The binder covers a patch of helices and loops on an rRNA methyltransferase from Flavobacteriaceae, where several arginines lie among small polar and hydrophobic side chains. All structures and binding effects here are computed, and confirming them would take experiments.

Target sequence: MEQLDHSKTVNNFIDFPLIVIGEELRTPQNVGMGLRVSEAFGVKTFYLNDNSPNTDNRLVQRTARNTEKNIEIISYHDIISLITSLKKEGYTIIALEITDKSKNIHQYNFSTHQKIALLIGSERFGINQEALNLCEESIHIPMYGKNSSMNVINSLSVSLYEITKQLIHKRIS

Starting minibinder: MRMTEEEFYERLREYAEGKSDVAAAVEAAYQHAERRYEEYGNEDDDEFLIDVYMILFGYSNGEISAEEMAERVRAKVRELQ

Computed backbone of the complex, before any changes:
Amino acid sequence: MEQLDHSKTVNNFIDFPLIVIGEELRTPQNVGMGLRVSEAFGVKTFYLNDNSPNTDNRLVQRTARNTEKNIEIISYHDIISLITSLKKEGYTIIALEITDKSKNIHQYNFSTHQKIALLIGSERFGINQEALNLCEESIHIPMYGKNSSMNVINSLSVSLYEITKQLIHKRIS
Amino acid sequence: MRMTEEEFYERLREYAEGKSDVAAAVEAAYQHAERRYEEYGNEDDDEFLIDVYMILFGYSNGEISAEEMAERVRAKVRELQ
């Protein structure tokens, strides 16, 4: 096997019917990495709360490494209004959050939904309860170590991998 | 919790001198970057601090080695003096 440099790599470009909503990301590097990861997994649109660092922020720019230019970024103010609007457009709103009703991501079938909006919360406070109440589902990533939490962008990456794995399988089956 | 710029630079010096570990330095960078956004919003353009953050986050994200991180942090600490 031979390592390829990035200039010789050809990606299959797929726009999944998949968006990400950042409720209130608080650190510029997490915004930048969230955009970068979302772009890599073919996320159609990233909704960024207007209280969060945005692409005018130098640290966001440095951590996103130009990938912010390849994904649609839409600013929003009110999470309740956004979720309500997306539901009218046919999105299933799924929260990435441990709840008393959350489902194990390993066992959840994402491919039954035509359009998916994945909601992630702030690094410190998670997802606002009113927003969570509007979600059709919540999912969690099972953990087998002693640590009970994972960085929100690491959780996003794991979730997008599982979601797109299922969506790509549906396309070819 | 509330970390000043001078306190952050002291955490970098401690790491560069071998008095603290990489996890402490990376955590300090996360805390200080959040603090600066709270204070300066999206118009924070302190390129020196941004370069420092990128070194520590680059290590944390697996983009640079521990040896490269240590070398570059020591260089940045020398610039503070």

Each step mutates the reference, the best binder so far.

## Step 1

Problem: Binder E5, in helix 1, has no steady target contact. Y37, in helix 2, rests on target P28, S52 and P53 and hydrogen-bonds to the N51 and S52 backbone. Are E5D and Y37F together good or bad for predicted binding?

Solution: Good, and both enter the reference. F37 keeps the packing without the hydrogen bonds, suggesting that the ring matters more than the hydroxyl. D5 makes no steady contact, but neither mutation is tested alone.

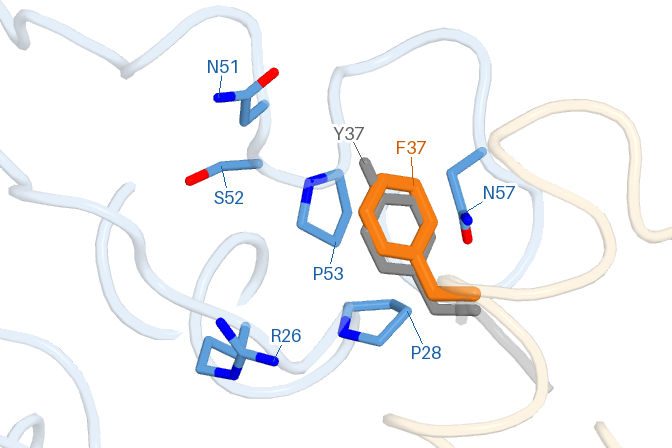
Y37F beside target P28, S52 and P53, with the old side chain gray, the new one orange and target residues blue. Each close-up shows one of several predicted models, with close polar atoms joined by dashes; the description keeps to bonds found in a majority of the models.

## Step 2

Problem: Binder E38, in helix 2, forms a salt bridge with target R26. Does E38D leave predicted affinity intact?

Solution: Yes, and the reference stands. The shorter acid still reaches R26, which probably explains the tolerance, although binder E34 loses its own bridge to that arginine.

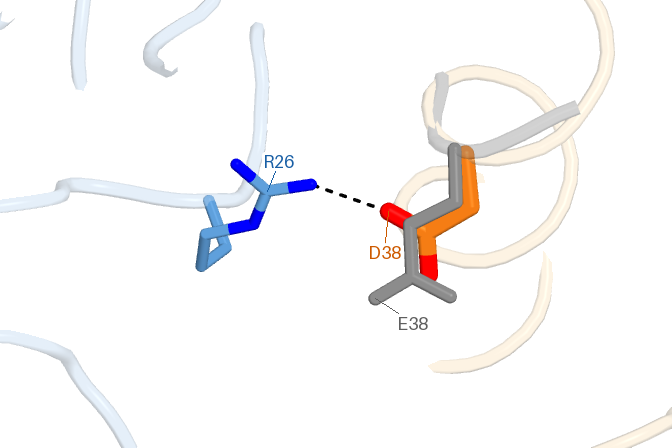
E38D beside target R26.

## Step 3

Problem: Binder A33, in helix 2, grazes target P28, Q29 and L59. A colleague expects A33W to bind more poorly. Does the prediction agree?

Solution: Yes, by a wide margin. W33 lies against target R26, T27, P28 and P53, but binder Y30 and E34 lose their packing. The bulky ring probably crowds out its neighbors.

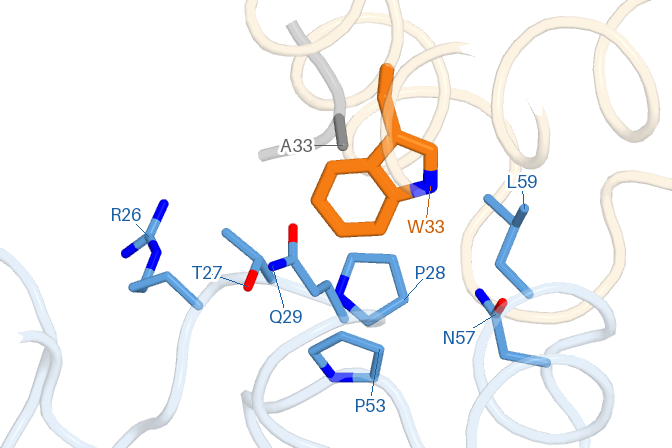
A33W among target R26, T27, P28 and P53.

## Step 4

Problem: Binder Y30, in helix 2, leans on target Q29. Does Y30F tighten or loosen the modelled complex?

Solution: Neither. F30 meets Q29 too, so the hydroxyl seems dispensable. The reference keeps Y30.

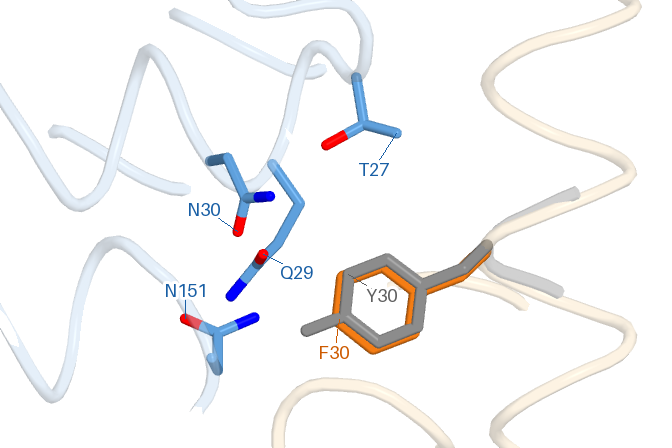
Y30F near target T27, Q29 and N30.

## Step 5

Problem: In the binder's loops, N42 hydrogen-bonds to target N54 and touches N57, while E63 pairs with target R36 and R65. Is N42S with E63D good or bad for predicted binding?

Solution: Very bad, and no reliable placement emerges. Both side chains are shorter and may fall short of their partners, but either mutation could be responsible.

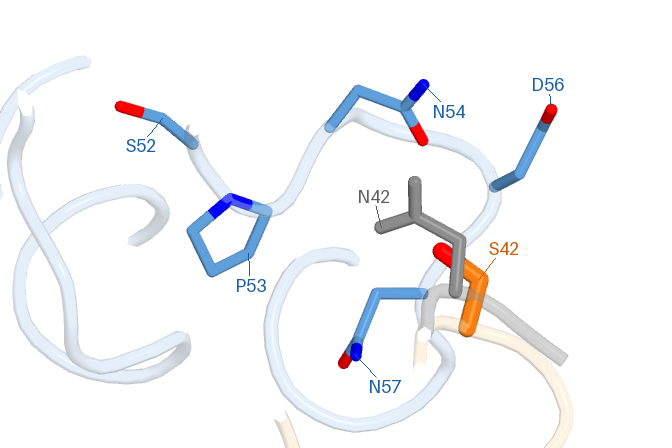
N42S near target N54 and N57.

## Step 6

Problem: Binder E27, in helix 2, has no lasting target contact. Does predicted affinity survive E27G?

Solution: Yes, it is about the same, plausibly because neither residue engages the target. The reference keeps E27.

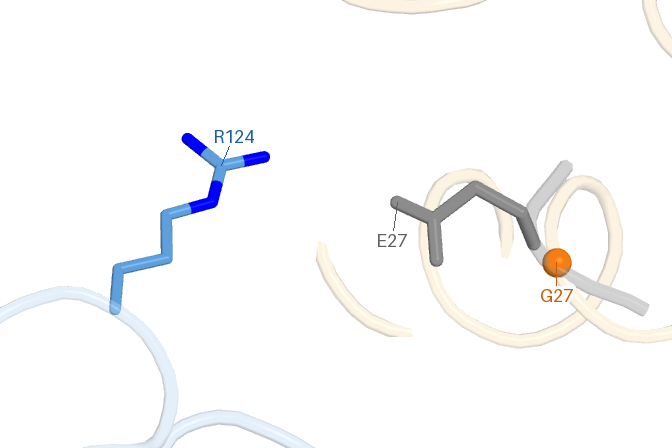
E27G with target R124.

## Step 7

Problem: Binder Y53, in helix 3, sits against target L59. Is a colleague right to expect weaker binding from Y53H?

Solution: No, predicted binding strengthens, and H53 joins the reference. It still meets L59, and binder N61 now touches target M33. The smaller ring may let the helix settle closer.

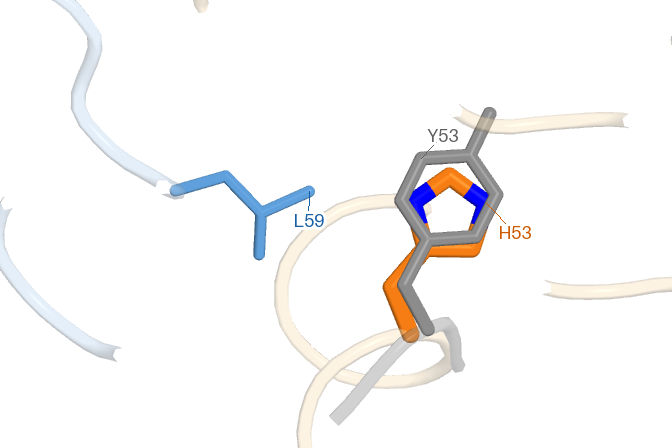
Y53H beside target L59.

## Step 8

Problem: In binder helix 2, A29 has no steady target contact and E38 pairs with target R26. Do A29I and E38G tighten or loosen the modelled complex?

Solution: They loosen it greatly, leaving the binder's position uncertain. Glycine removes the charge and can destabilize a helix, while isoleucine may crowd the fold. Their effects cannot be separated.

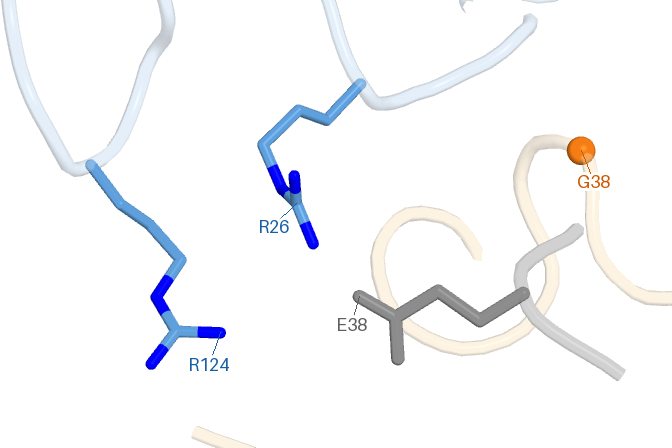
E38G overlaid on the reference pose, with target R26 and R124.

## Step 9

Problem: Binder A33 brushes target P28 and L59, and M54, in helix 3, rests on target L59 and R62. Is A33T with M54V good or bad for predicted binding?

Solution: Good, and both are carried forward. T33 packs against target Q29 and L59 and hydrogen-bonds to Q29. V54 keeps only R62, and binder F57 also leaves L59. Threonine may fill a gap too small for tryptophan, though valine could share the credit.

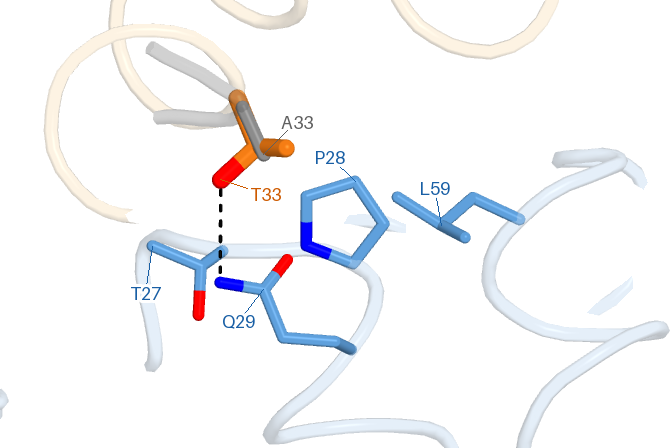
A33T near target P28, Q29 and L59.

## Step 10

Problem: Binder E47, in helix 3, forms a salt bridge with target R58. Does E47L preserve predicted affinity?

Solution: No, it drops sharply, and the model finds no dependable binding arrangement. Leucine cannot pair with arginine, so the lost charge is the likely cause.

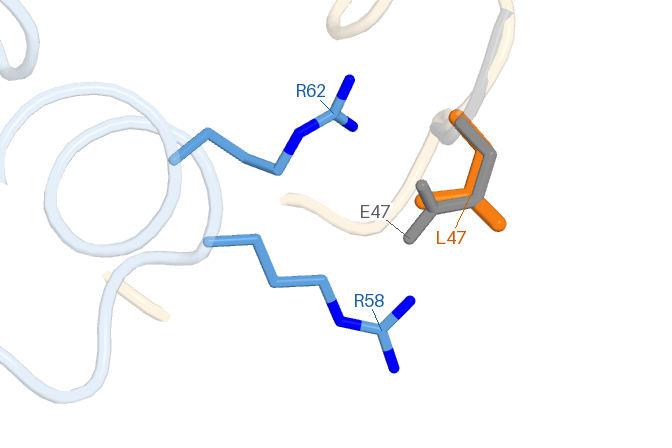
E47L overlaid on the reference pose, with target R58 and R62.

## Step 11

Problem: Binder F37 covers target P28, S52 and P53. A colleague suspects that F37T binds more poorly. Is that the prediction?

Solution: Yes, much more poorly. T37 only skims target R26, P28 and P53, and binder T33 and E34 lose packing contacts. Threonine apparently cannot replace a broad ring against the prolines.

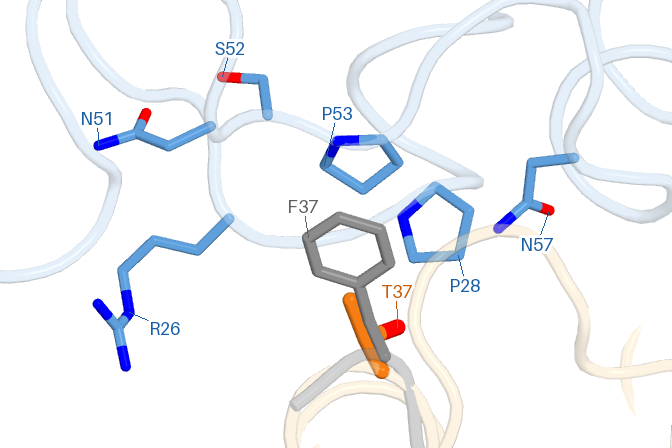
F37T near target P28, S52 and P53.

## Step 12

Problem: In binder helix 3, E47 and D51 pair with target R58 and R62, respectively. Do E47Q and D51S tighten or loosen the modelled complex?

Solution: They loosen it. Q47 hardly reaches R58, S51 has no steady partner, and binder T33 and F37 lose contacts. Neutral polar groups seem to be poor substitutes for this pair of acids.

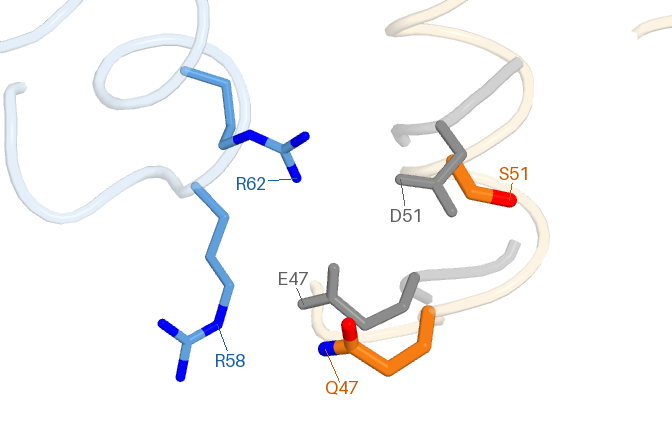
E47Q and D51S facing target R58 and R62.

## Step 13

Problem: Binder Y30 now only skims target T27, Q29 and N30. Is Y30E good or bad for predicted binding?

Solution: Neither, so Y30 stays. E30 also makes only glancing contact, with T27 and Q29, suggesting that this position contributes little.

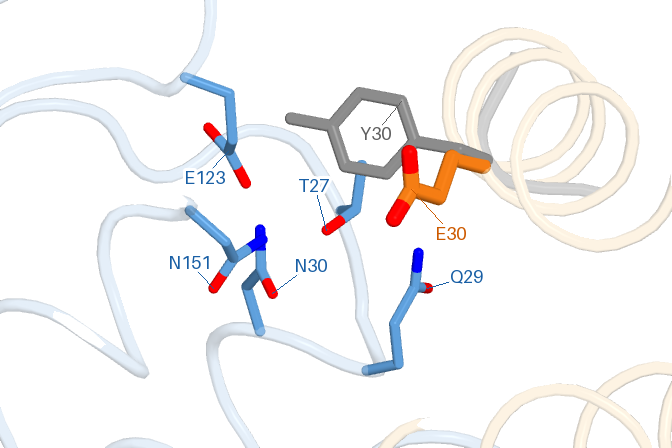
Y30E near target T27, Q29 and N30.

## Step 14

Problem: Binder E47 pairs with target R58, and I50, also in helix 3, lies against target R58 and R62. Do E47D and I50E leave predicted affinity intact?

Solution: No, it drops. D47 keeps its salt bridge and E50 pairs with both arginines, yet binder T33 loses target Q29 and F37 loses target P28. The new pairings may shift the binder at the expense of helix 2; neither mutation is isolated.

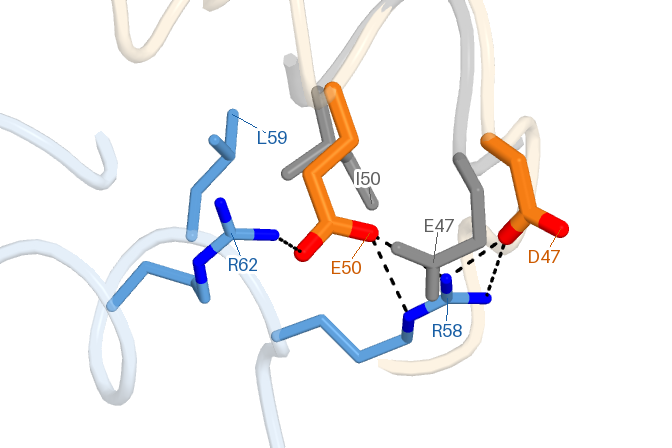
E47D and I50E near target R58, L59 and R62.

## Step 15

Problem: Binder F57, in helix 3, rests on target Q29. A colleague thinks F57L weakens binding. Does the model concur?

Solution: Yes, predicted binding weakens. L57 touches target Q29, M33 and T63, so the contacts alone do not explain the loss.

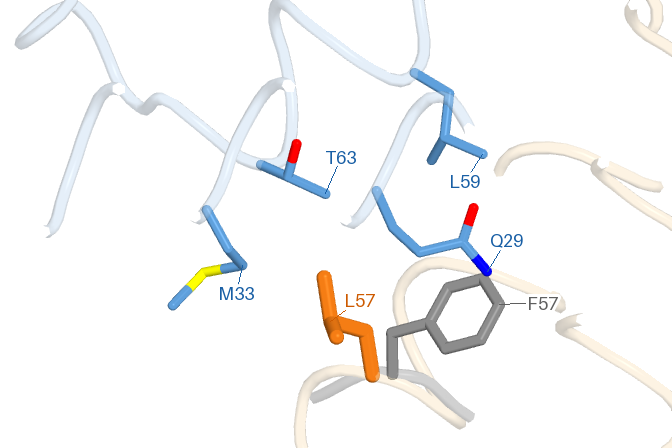
F57L among target Q29, M33 and T63.

## Step 16

Problem: Binder E34, in helix 2, lies against target R26 and pairs with R124, while I50 rests on target R58 and R62. Do E34D and I50M tighten or loosen the modelled complex?

Solution: They loosen it severely, and no trustworthy pose remains. Aspartate may not reach R124, or flexible methionine may fit less well than isoleucine.

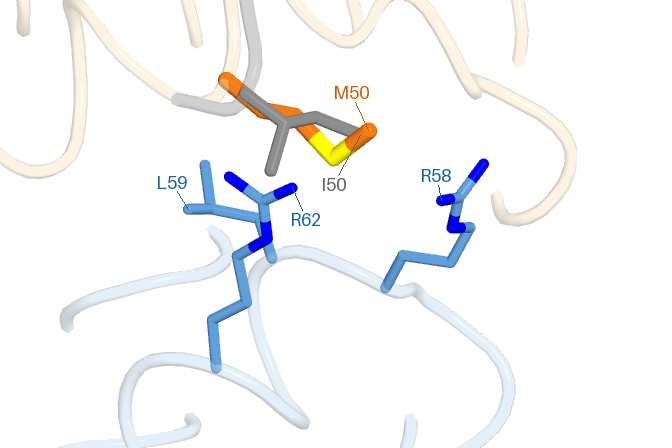
I50M near target R58, L59 and R62.

## Step 17

Problem: Binder D51 forms a salt bridge with target R62, and V54 packs against the same arginine. Is D51W with V54W good or bad for predicted binding?

Solution: Very bad. W54 still meets R62, but W51 scarcely does. Lost charge and added bulk may both contribute.

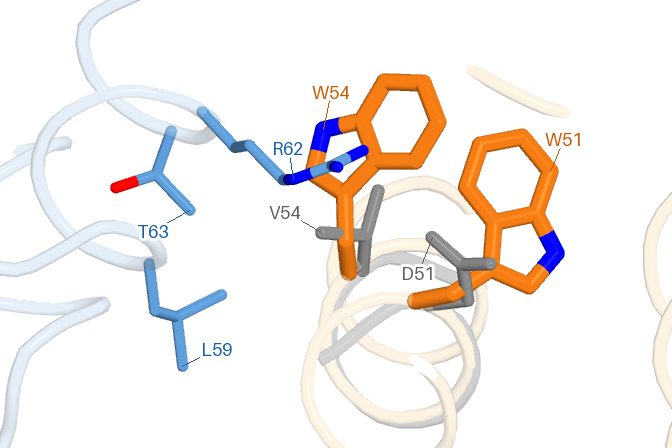
D51W and V54W near target L59, R62 and T63.

## Step 18

Problem: Binder D51 pairs with target R62. Does D51Q alone preserve predicted affinity?

Solution: No, it drops. Q51 finds no steady partner, and binder T33 and F37 lose contacts. As with serine and tryptophan here, the missing negative charge is a likely reason.

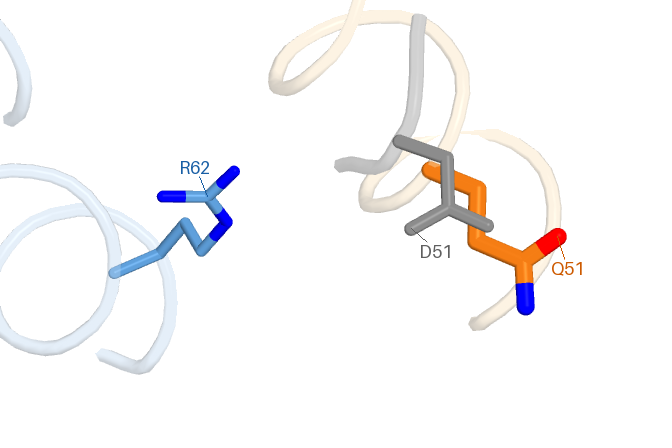
D51Q beside target R62.

## What the target wants

The best design is the reference from step 9, carrying E5D, A33T, Y37F, Y53H and M54V. It is predicted to bind far better than the start, with a confidently modelled interface.

Final sequence: MRMTDEEFYERLREYAEGKSDVAAAVEAAYQHTERRFEEYGNEDDDEFLIDVHVILFGYSNGEISAEEMAERVRAKVRELQ

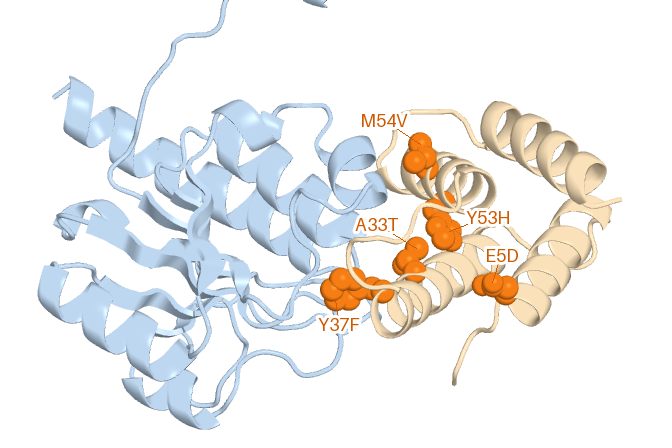
The final complex, with the target pale blue, the binder pale orange and side chains that differ from the start as orange spheres.

The predictions favor acids facing the target's arginines, most clearly binder E47 at R58 and D51 at R62. Binder E34 at target R124, E63 at R36 and R65, and N42 at N54 also appear worth keeping, although they are mutated only in pairs.

For packing, they favor an aromatic ring at binder position 37 over target P28 and P53, phenylalanine at 57 against Q29, and histidine at 53 against L59. The compact binder residues T33, I50 and V54 complete the fit, while positions 27 and 30 tolerate the substitutions tried.

They disfavor tryptophan at binder position 33, a small side chain at 37, and loss of charge at 47 or 51. Extra salt bridges or contacts do not by themselves improve predicted binding.